Changing a nanobody against nitrate reductase

Target, nitrate reductase from Hyphomicrobiales (possibly one domain of it): MTAFINPLKPRSRGIPQKIAEIKGWVRTAFALEEGVAISLSELTCRDEGCPDVETVIGLLREGHPIEVHRLHMPLTEVSEADVRKLAAGS

Starting nanobody, numbered sequentially rather than by an antibody scheme: EVQLQASGGGLVQAGGSLRLSCAASRSIEGLIAIGWYRQAPGKQRELVASIFINDDKLYPDSVKGRFAISRDNAENTVYLQMNSLKPEDTAVYYCNTIDFSDRQFWGQGTQVTVSS

Every structure and outcome here is a computed prediction, not a laboratory measurement.

1. Problem: After D56R/L58I/F100W, how well is the binder predicted to bind? Solution: Probably far less well than the starting design, which remains the running best. Originally, binder Asp56 hydrogen-bonds to target Ser39, binder Leu58 rests on target Ala37 and Leu60, and binder Phe100 lies against target Leu43 and Arg46. The mutant cannot be placed reliably, and the charge reversal, the altered branching and the larger ring are all possible causes.

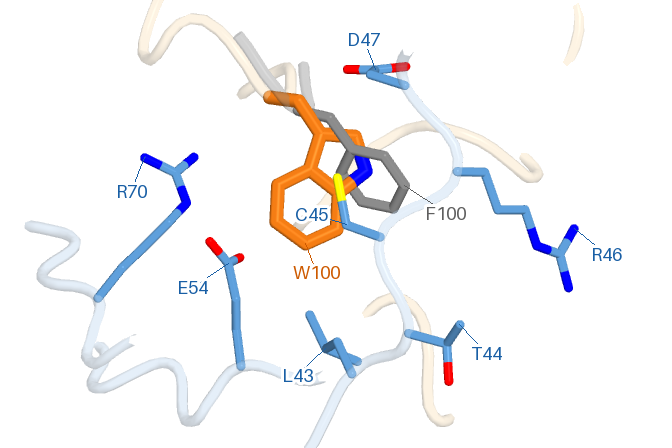
F100W near target Leu43, Arg46 and Arg70, with the old side chain gray, the new one orange and target residues blue. These views use one predicted model apiece and draw its polar contacts as dashes; some don't hold up in repeat predictions, and the text doesn't count them.

2. Problem: Is A33P expected to undermine what the running best does well? Solution: Yes, severely, and it is dropped. Binder Ala33, in CDR1, touches target Ile66, while the proline mutant has no dependable binding position. Proline restricts the backbone, which may matter in this version of the binder, but the contacts do not explain the result.

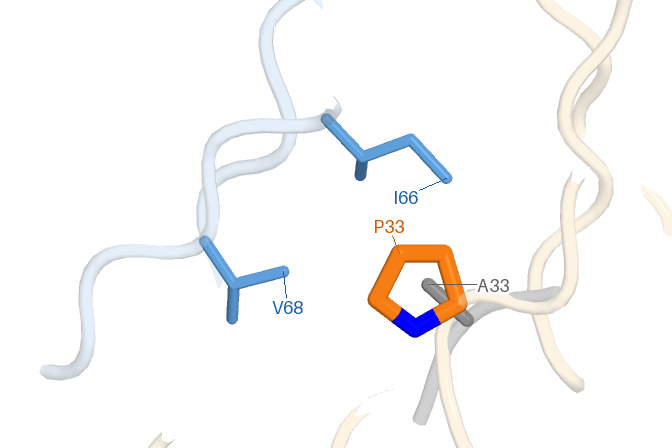
A33P laid onto the earlier design's pose, beside target Ile66 and Val68.

3. Problem: Is the predicted effect of L58D on affinity enhancing, neutral or detrimental? Solution: Detrimental, so leucine stays. Binder Leu58, in CDR2, covers the nonpolar side chains of target Ala37 and Leu60. With aspartate, the binder's placement becomes uncertain. A carboxylate is costly to strip of water and probably suits this greasy patch poorly.

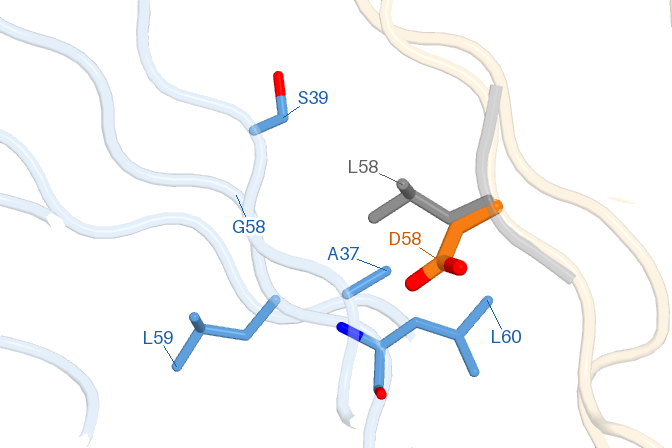
L58D laid onto the earlier design's pose, near target Ala37 and Leu60.

4. Problem: Would N54H be expected to disrupt binding? Solution: Yes, heavily, and it is discarded. Binder Asn54, in CDR2, hydrogen-bonds to target Ser39 and the backbone of Leu40, and leans on Ser41. No convincing complex emerges with histidine, whose bulkier ring may be unable to match the amide's geometry along this target strand.

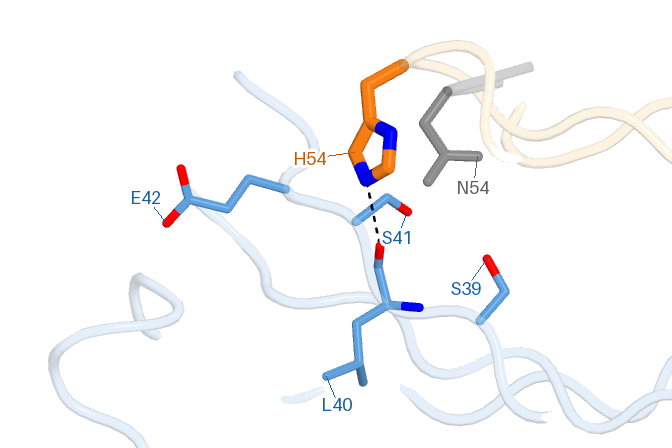
N54H beside target Ser39, Leu40 and Ser41.

5. Problem: After G30D/L58Y/F100I/D102F, how well is the binder predicted to bind? Solution: Probably better than before, and this mutant becomes the running best. In CDR3, binder Asp102 only grazes target Arg70, whereas Phe102 spreads over target Val56, Val68, His69 and Arg70. Binder Tyr58 keeps target Leu60 and adds a hydrogen bond to the Glu62 backbone. Binder Asp30 forms a salt bridge with target Arg46, where glycine had no steady partner. These gains seem to outweigh the looser fit of binder Ile100, which merely brushes target Leu43 and Arg70, though no change can be credited alone.

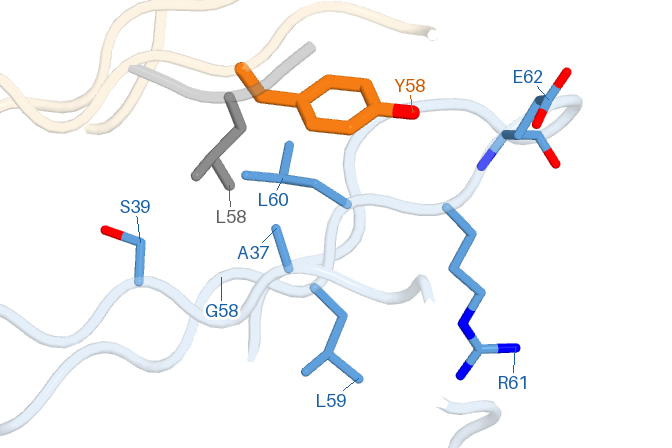
L58Y near target Ala37, Leu60, Arg61 and Glu62.

6. Problem: Is N54S expected to undermine what the running best does well? Solution: Yes, it weakens predicted binding, so asparagine stays. Binder Ser54 still hydrogen-bonds to target Ser39 but loses the bond to the Leu40 backbone. Serine is probably too short to reach it. Together with the histidine mutant, this suggests a site that needs a polar group of just the right reach.

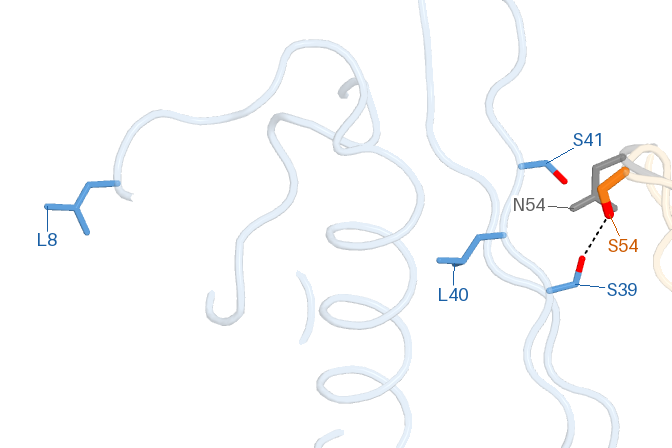
N54S beside target Ser39, Leu40 and Ser41.

7. Problem: Is the predicted effect of D55G/Q104N on affinity enhancing, neutral or detrimental? Solution: Enhancing, and both changes are carried forward. Neither binder position, 55 in CDR2 or 104 in CDR3, holds a steady contact before or after. Elsewhere, binder Ile32 gains packing against target Val56. Glycine might let CDR2 turn more easily, but the contacts give no direct explanation.

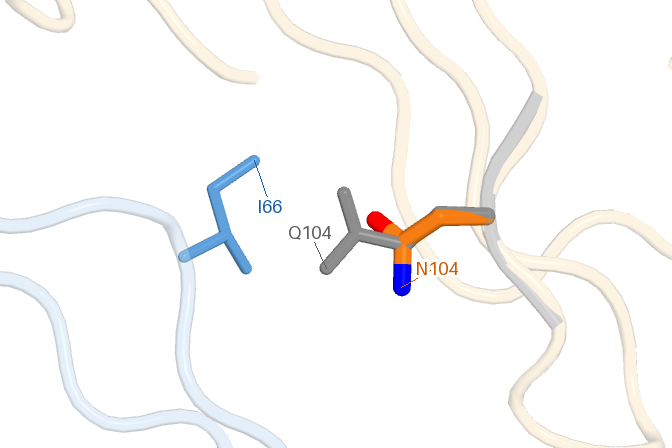
Q104N shown with target Ile66.

8. Problem: Would S101R be expected to disrupt binding? Solution: No, predicted binding looks undisturbed, and the running best keeps its serine. Binder Ser101, in CDR3, has no lasting partner, while Arg101 makes a salt bridge with target Asp47. The pair may gain only about as much as it costs to shed water and immobilize a long side chain.

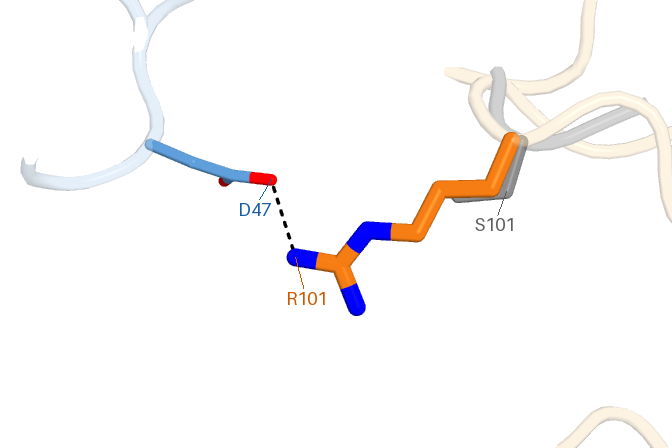
S101R with target Asp47.

9. Problem: After I32F/Y58F, how well is the binder predicted to bind? Solution: Probably less well than before, and neither change is kept. Binder Phe32 adds target Val68 to the Leu43 and Val56 that isoleucine covers. Binder Phe58, lacking tyrosine's hydroxyl, sits on target Ala37 and Leu60, giving up Arg61 and the hydrogen bond to Glu62. Binder Ala33, Tyr37 and Leu47 also lose interactions with target Ile66. Either change could be loosening the hold on this target loop.

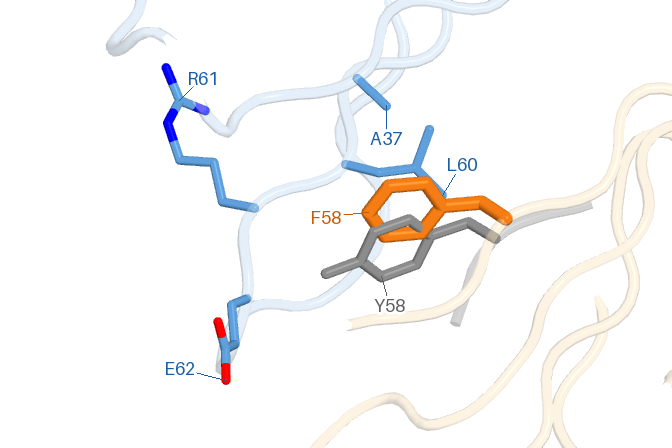
Y58F near target Ala37, Leu60, Arg61 and Glu62.

10. Problem: Is D30S/A33P/Y58W expected to undermine what the running best does well? Solution: No, it builds on it and becomes the running best. Binder Trp58 lacks tyrosine's hydrogen bond but lies across target Leu60, Arg61 and Glu62, and the backbone of binder Asp61 now bonds to that glutamate. Binder Pro33 reaches target Val68 as well as Ile66, although binder Ile98 slips off Ile66. Binder Asp30 has already lost its salt bridge, and serine has no steady partner either. Broader packing plausibly explains the gain, with the credit undivided. A33P fares badly alone in mutant 2, so its effect appears to depend on the rest of the binder.

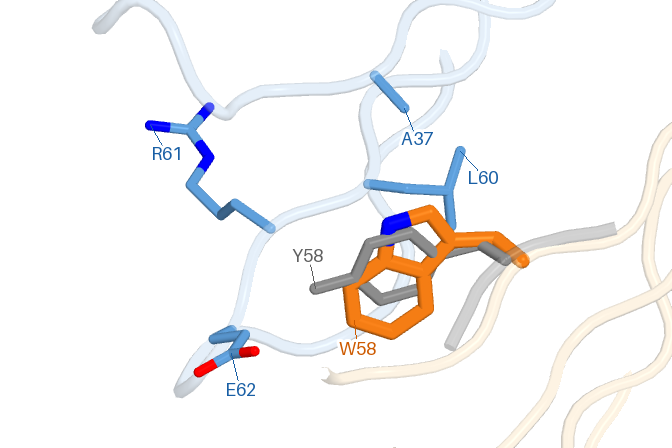
Y58W near target Leu60, Arg61 and Glu62.

11. Problem: Is the predicted effect of E29S/W58L/I100L/F102G on affinity enhancing, neutral or detrimental? Solution: Strongly detrimental, and the running best stands. The mutant finds no trustworthy position. In the running best, binder Glu29 has no steady contact and Ile100 touches target Leu43. The likelier costs are shrinking binder Trp58, which spans target Leu60 to Glu62, and removing the binder Phe102 ring from target Val56, Val68, His69 and Arg70.

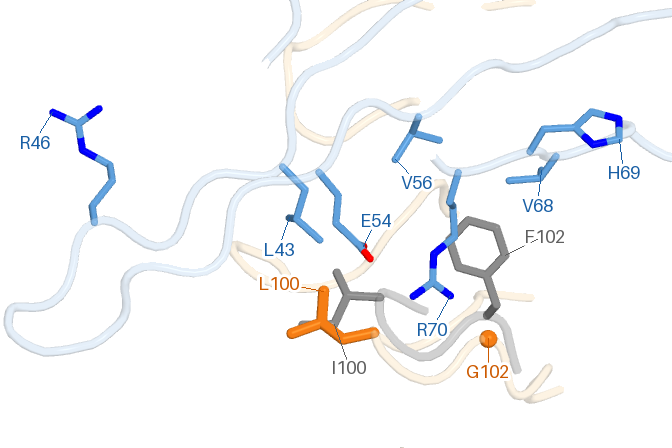
I100L and F102G near target Leu43, Val56, Val68, His69 and Arg70.

12. Problem: Would F102L be expected to disrupt binding? Solution: No, it enhances predicted binding and gives a new running best. Binder Leu102 keeps target Val68 and Arg70 while releasing Val56 and His69. Meanwhile, binder Ile32 gains target Val68, and binder Ile100 gains target Glu54. The smaller hydrophobic side chain may let its neighbors settle closer, so a residue that touches less can still improve the whole interface.

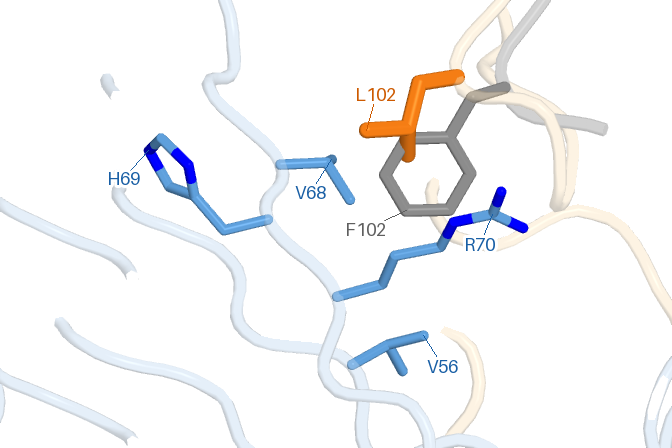
F102L near target Val56, Val68, His69 and Arg70.

13. Problem: After I32R/L102I, how well is the binder predicted to bind? Solution: Probably far less well than before, so both changes are dropped. Binder Ile32 nestles among target Leu43, Val56 and Val68, and binder Leu102 meets target Val68 and Arg70. The mutant's placement is unresolved. Arginine's charge in that hydrophobic patch is the likelier cause, though isoleucine's different branching at 102 may contribute.

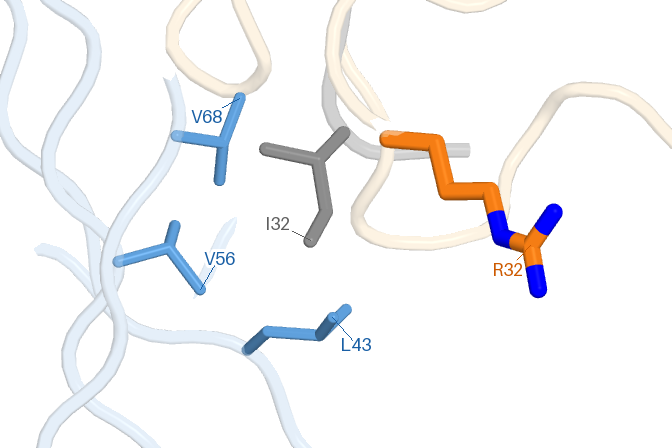
I32R laid onto the earlier design's pose, among target Leu43, Val56 and Val68.

14. Problem: Is I32V/I53T/I100D expected to undermine what the running best does well? Solution: Yes, greatly, and nothing is carried forward. Binder Val32 retains only target Val56. Binder Thr53 leaves target Leu43 and just skims Ser41 and Glu42. Binder Asp100 keeps the backbone hydrogen bond to target Arg70 but loses its packing on Leu43 and Glu54. Binder Phe52 also shifts off target Leu40, Val56 and Ile57 toward Leu60. Each change withdraws nonpolar cover from target Leu43, which probably accounts for much of the loss.

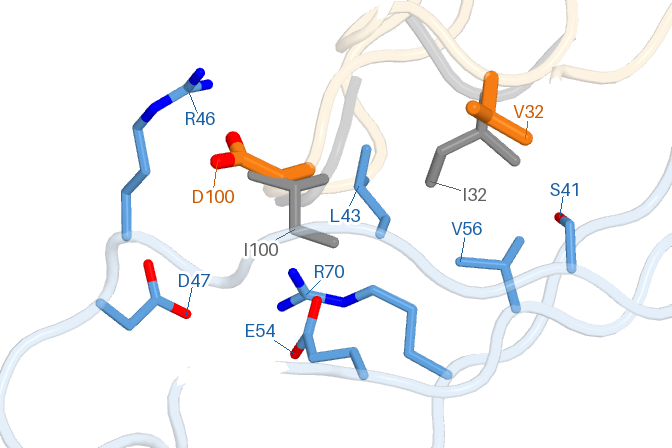
I100D and I32V near target Leu43, Glu54, Val56 and Arg70.

15. Problem: Is the predicted effect of I100L on affinity enhancing, neutral or detrimental? Solution: Neutral, and the running best keeps isoleucine. Binder Leu100 loses touch with target Glu54 but preserves the packing on Leu43 and the backbone hydrogen bond to Arg70. Either aliphatic shape seems adequate here.

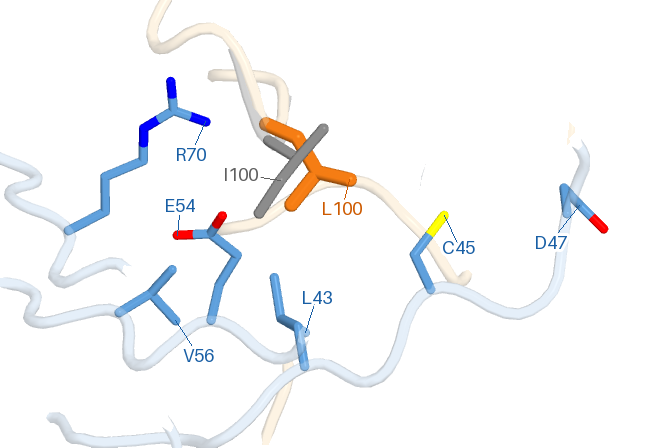
I100L near target Leu43, Glu54 and Arg70.

16. Problem: Would L102R be expected to disrupt binding? Solution: Yes, badly, so leucine stays. Where binder Leu102 fits against target Val68 and Arg70, arginine instead brings a positive charge close to Arg70. Binder Ile32 and Phe52 both lose target Val56, with Phe52 moving toward target Leu60, Ile66 and Val68. Repulsion and lost packing together probably unsettle the interface.

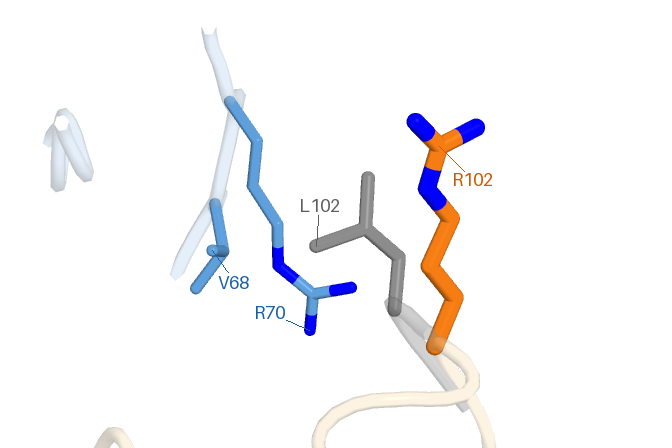
L102R beside target Val68 and Arg70.

17. Problem: After P33Y/I53S/D56S/L102F, how well is the binder predicted to bind? Solution: Probably far less well than before, and the mutant is set aside. It yields no reliable complex. Tyrosine may crowd target Ile66 and Val68, where binder Pro33 sits. The serines shorten binder Ile53, which covers target Leu43, and binder Asp56, which bonds to target Ser39. L102F reverses the gain of mutant 12, but the individual costs cannot be separated.

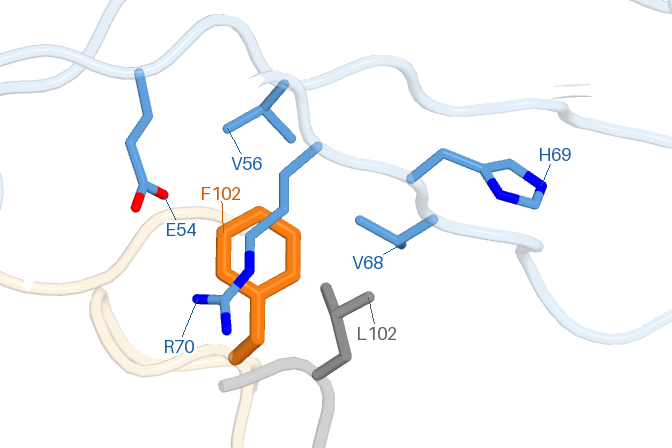
L102F near target Val56, Val68, His69 and Arg70.

18. Problem: Is W58L/I100L expected to undermine what the running best does well? Solution: Yes, sharply, and the running best is unchanged. Binder Leu58 falls back to target Ala37 and Leu60, abandoning Arg61 and Glu62, and binder Asp61 loses its backbone bond to that glutamate. Binder Leu47 and Phe52 lose target Ile66 and Ile57, respectively. Binder Leu100 behaves as in mutant 15, where it is neutral alone, so losing tryptophan is the likely cause.

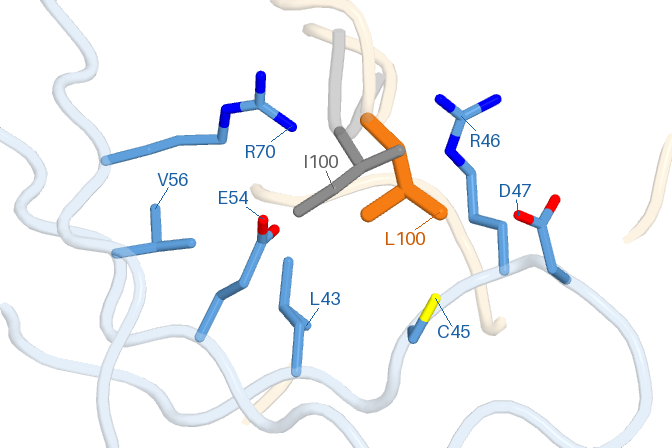
I100L near target Leu43, Glu54 and Arg70.

The overall best is mutant 12, which carries G30S/A33P/D55G/L58W/F100I/D102L/Q104N relative to the start. It has a confidently modelled interface and is predicted to bind far better than the starting design.

Final sequence: EVQLQASGGGLVQAGGSLRLSCAASRSIESLIPIGWYRQAPGKQRELVASIFINGDKWYPDSVKGRFAISRDNAENTVYLQMNSLKPEDTAVYYCNTIDISLRNFWGQGTQVTVSS

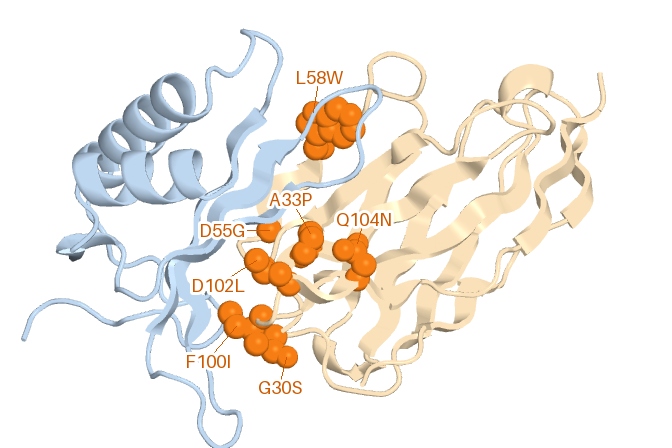
The whole final complex, with the target pale blue, the binder pale orange and side chains that differ from the start as orange spheres.

The predictions favor hydrophobic cover for target Leu43, Val56, Ile66 and Val68. Binder Ile32, Pro33, Ile53 and Ile98 provide it, along with isoleucine or leucine at 100, whose backbone bonds to target Arg70. Leucine is preferred to phenylalanine at binder position 102. Binder Phe52 lies across the target strands, while framework Tyr37 and Leu47 hold the loop around target Ile66.

At binder position 58, the predictions favor a large aromatic that reaches from target Leu60 to Glu62, as tryptophan does. Along target Ser39 to Ser41 they favor precise hydrogen bonding, supplied by binder Asn54 and Asp56. They disfavor replacing Asn54 with serine or histidine, putting leucine or aspartate at 58, and placing a positive charge at 102 beside target Arg70. Mutants that bring charged or polar side chains onto the patch around target Leu43 also fare poorly, and an added salt bridge to target Asp47 offers no clear predicted gain.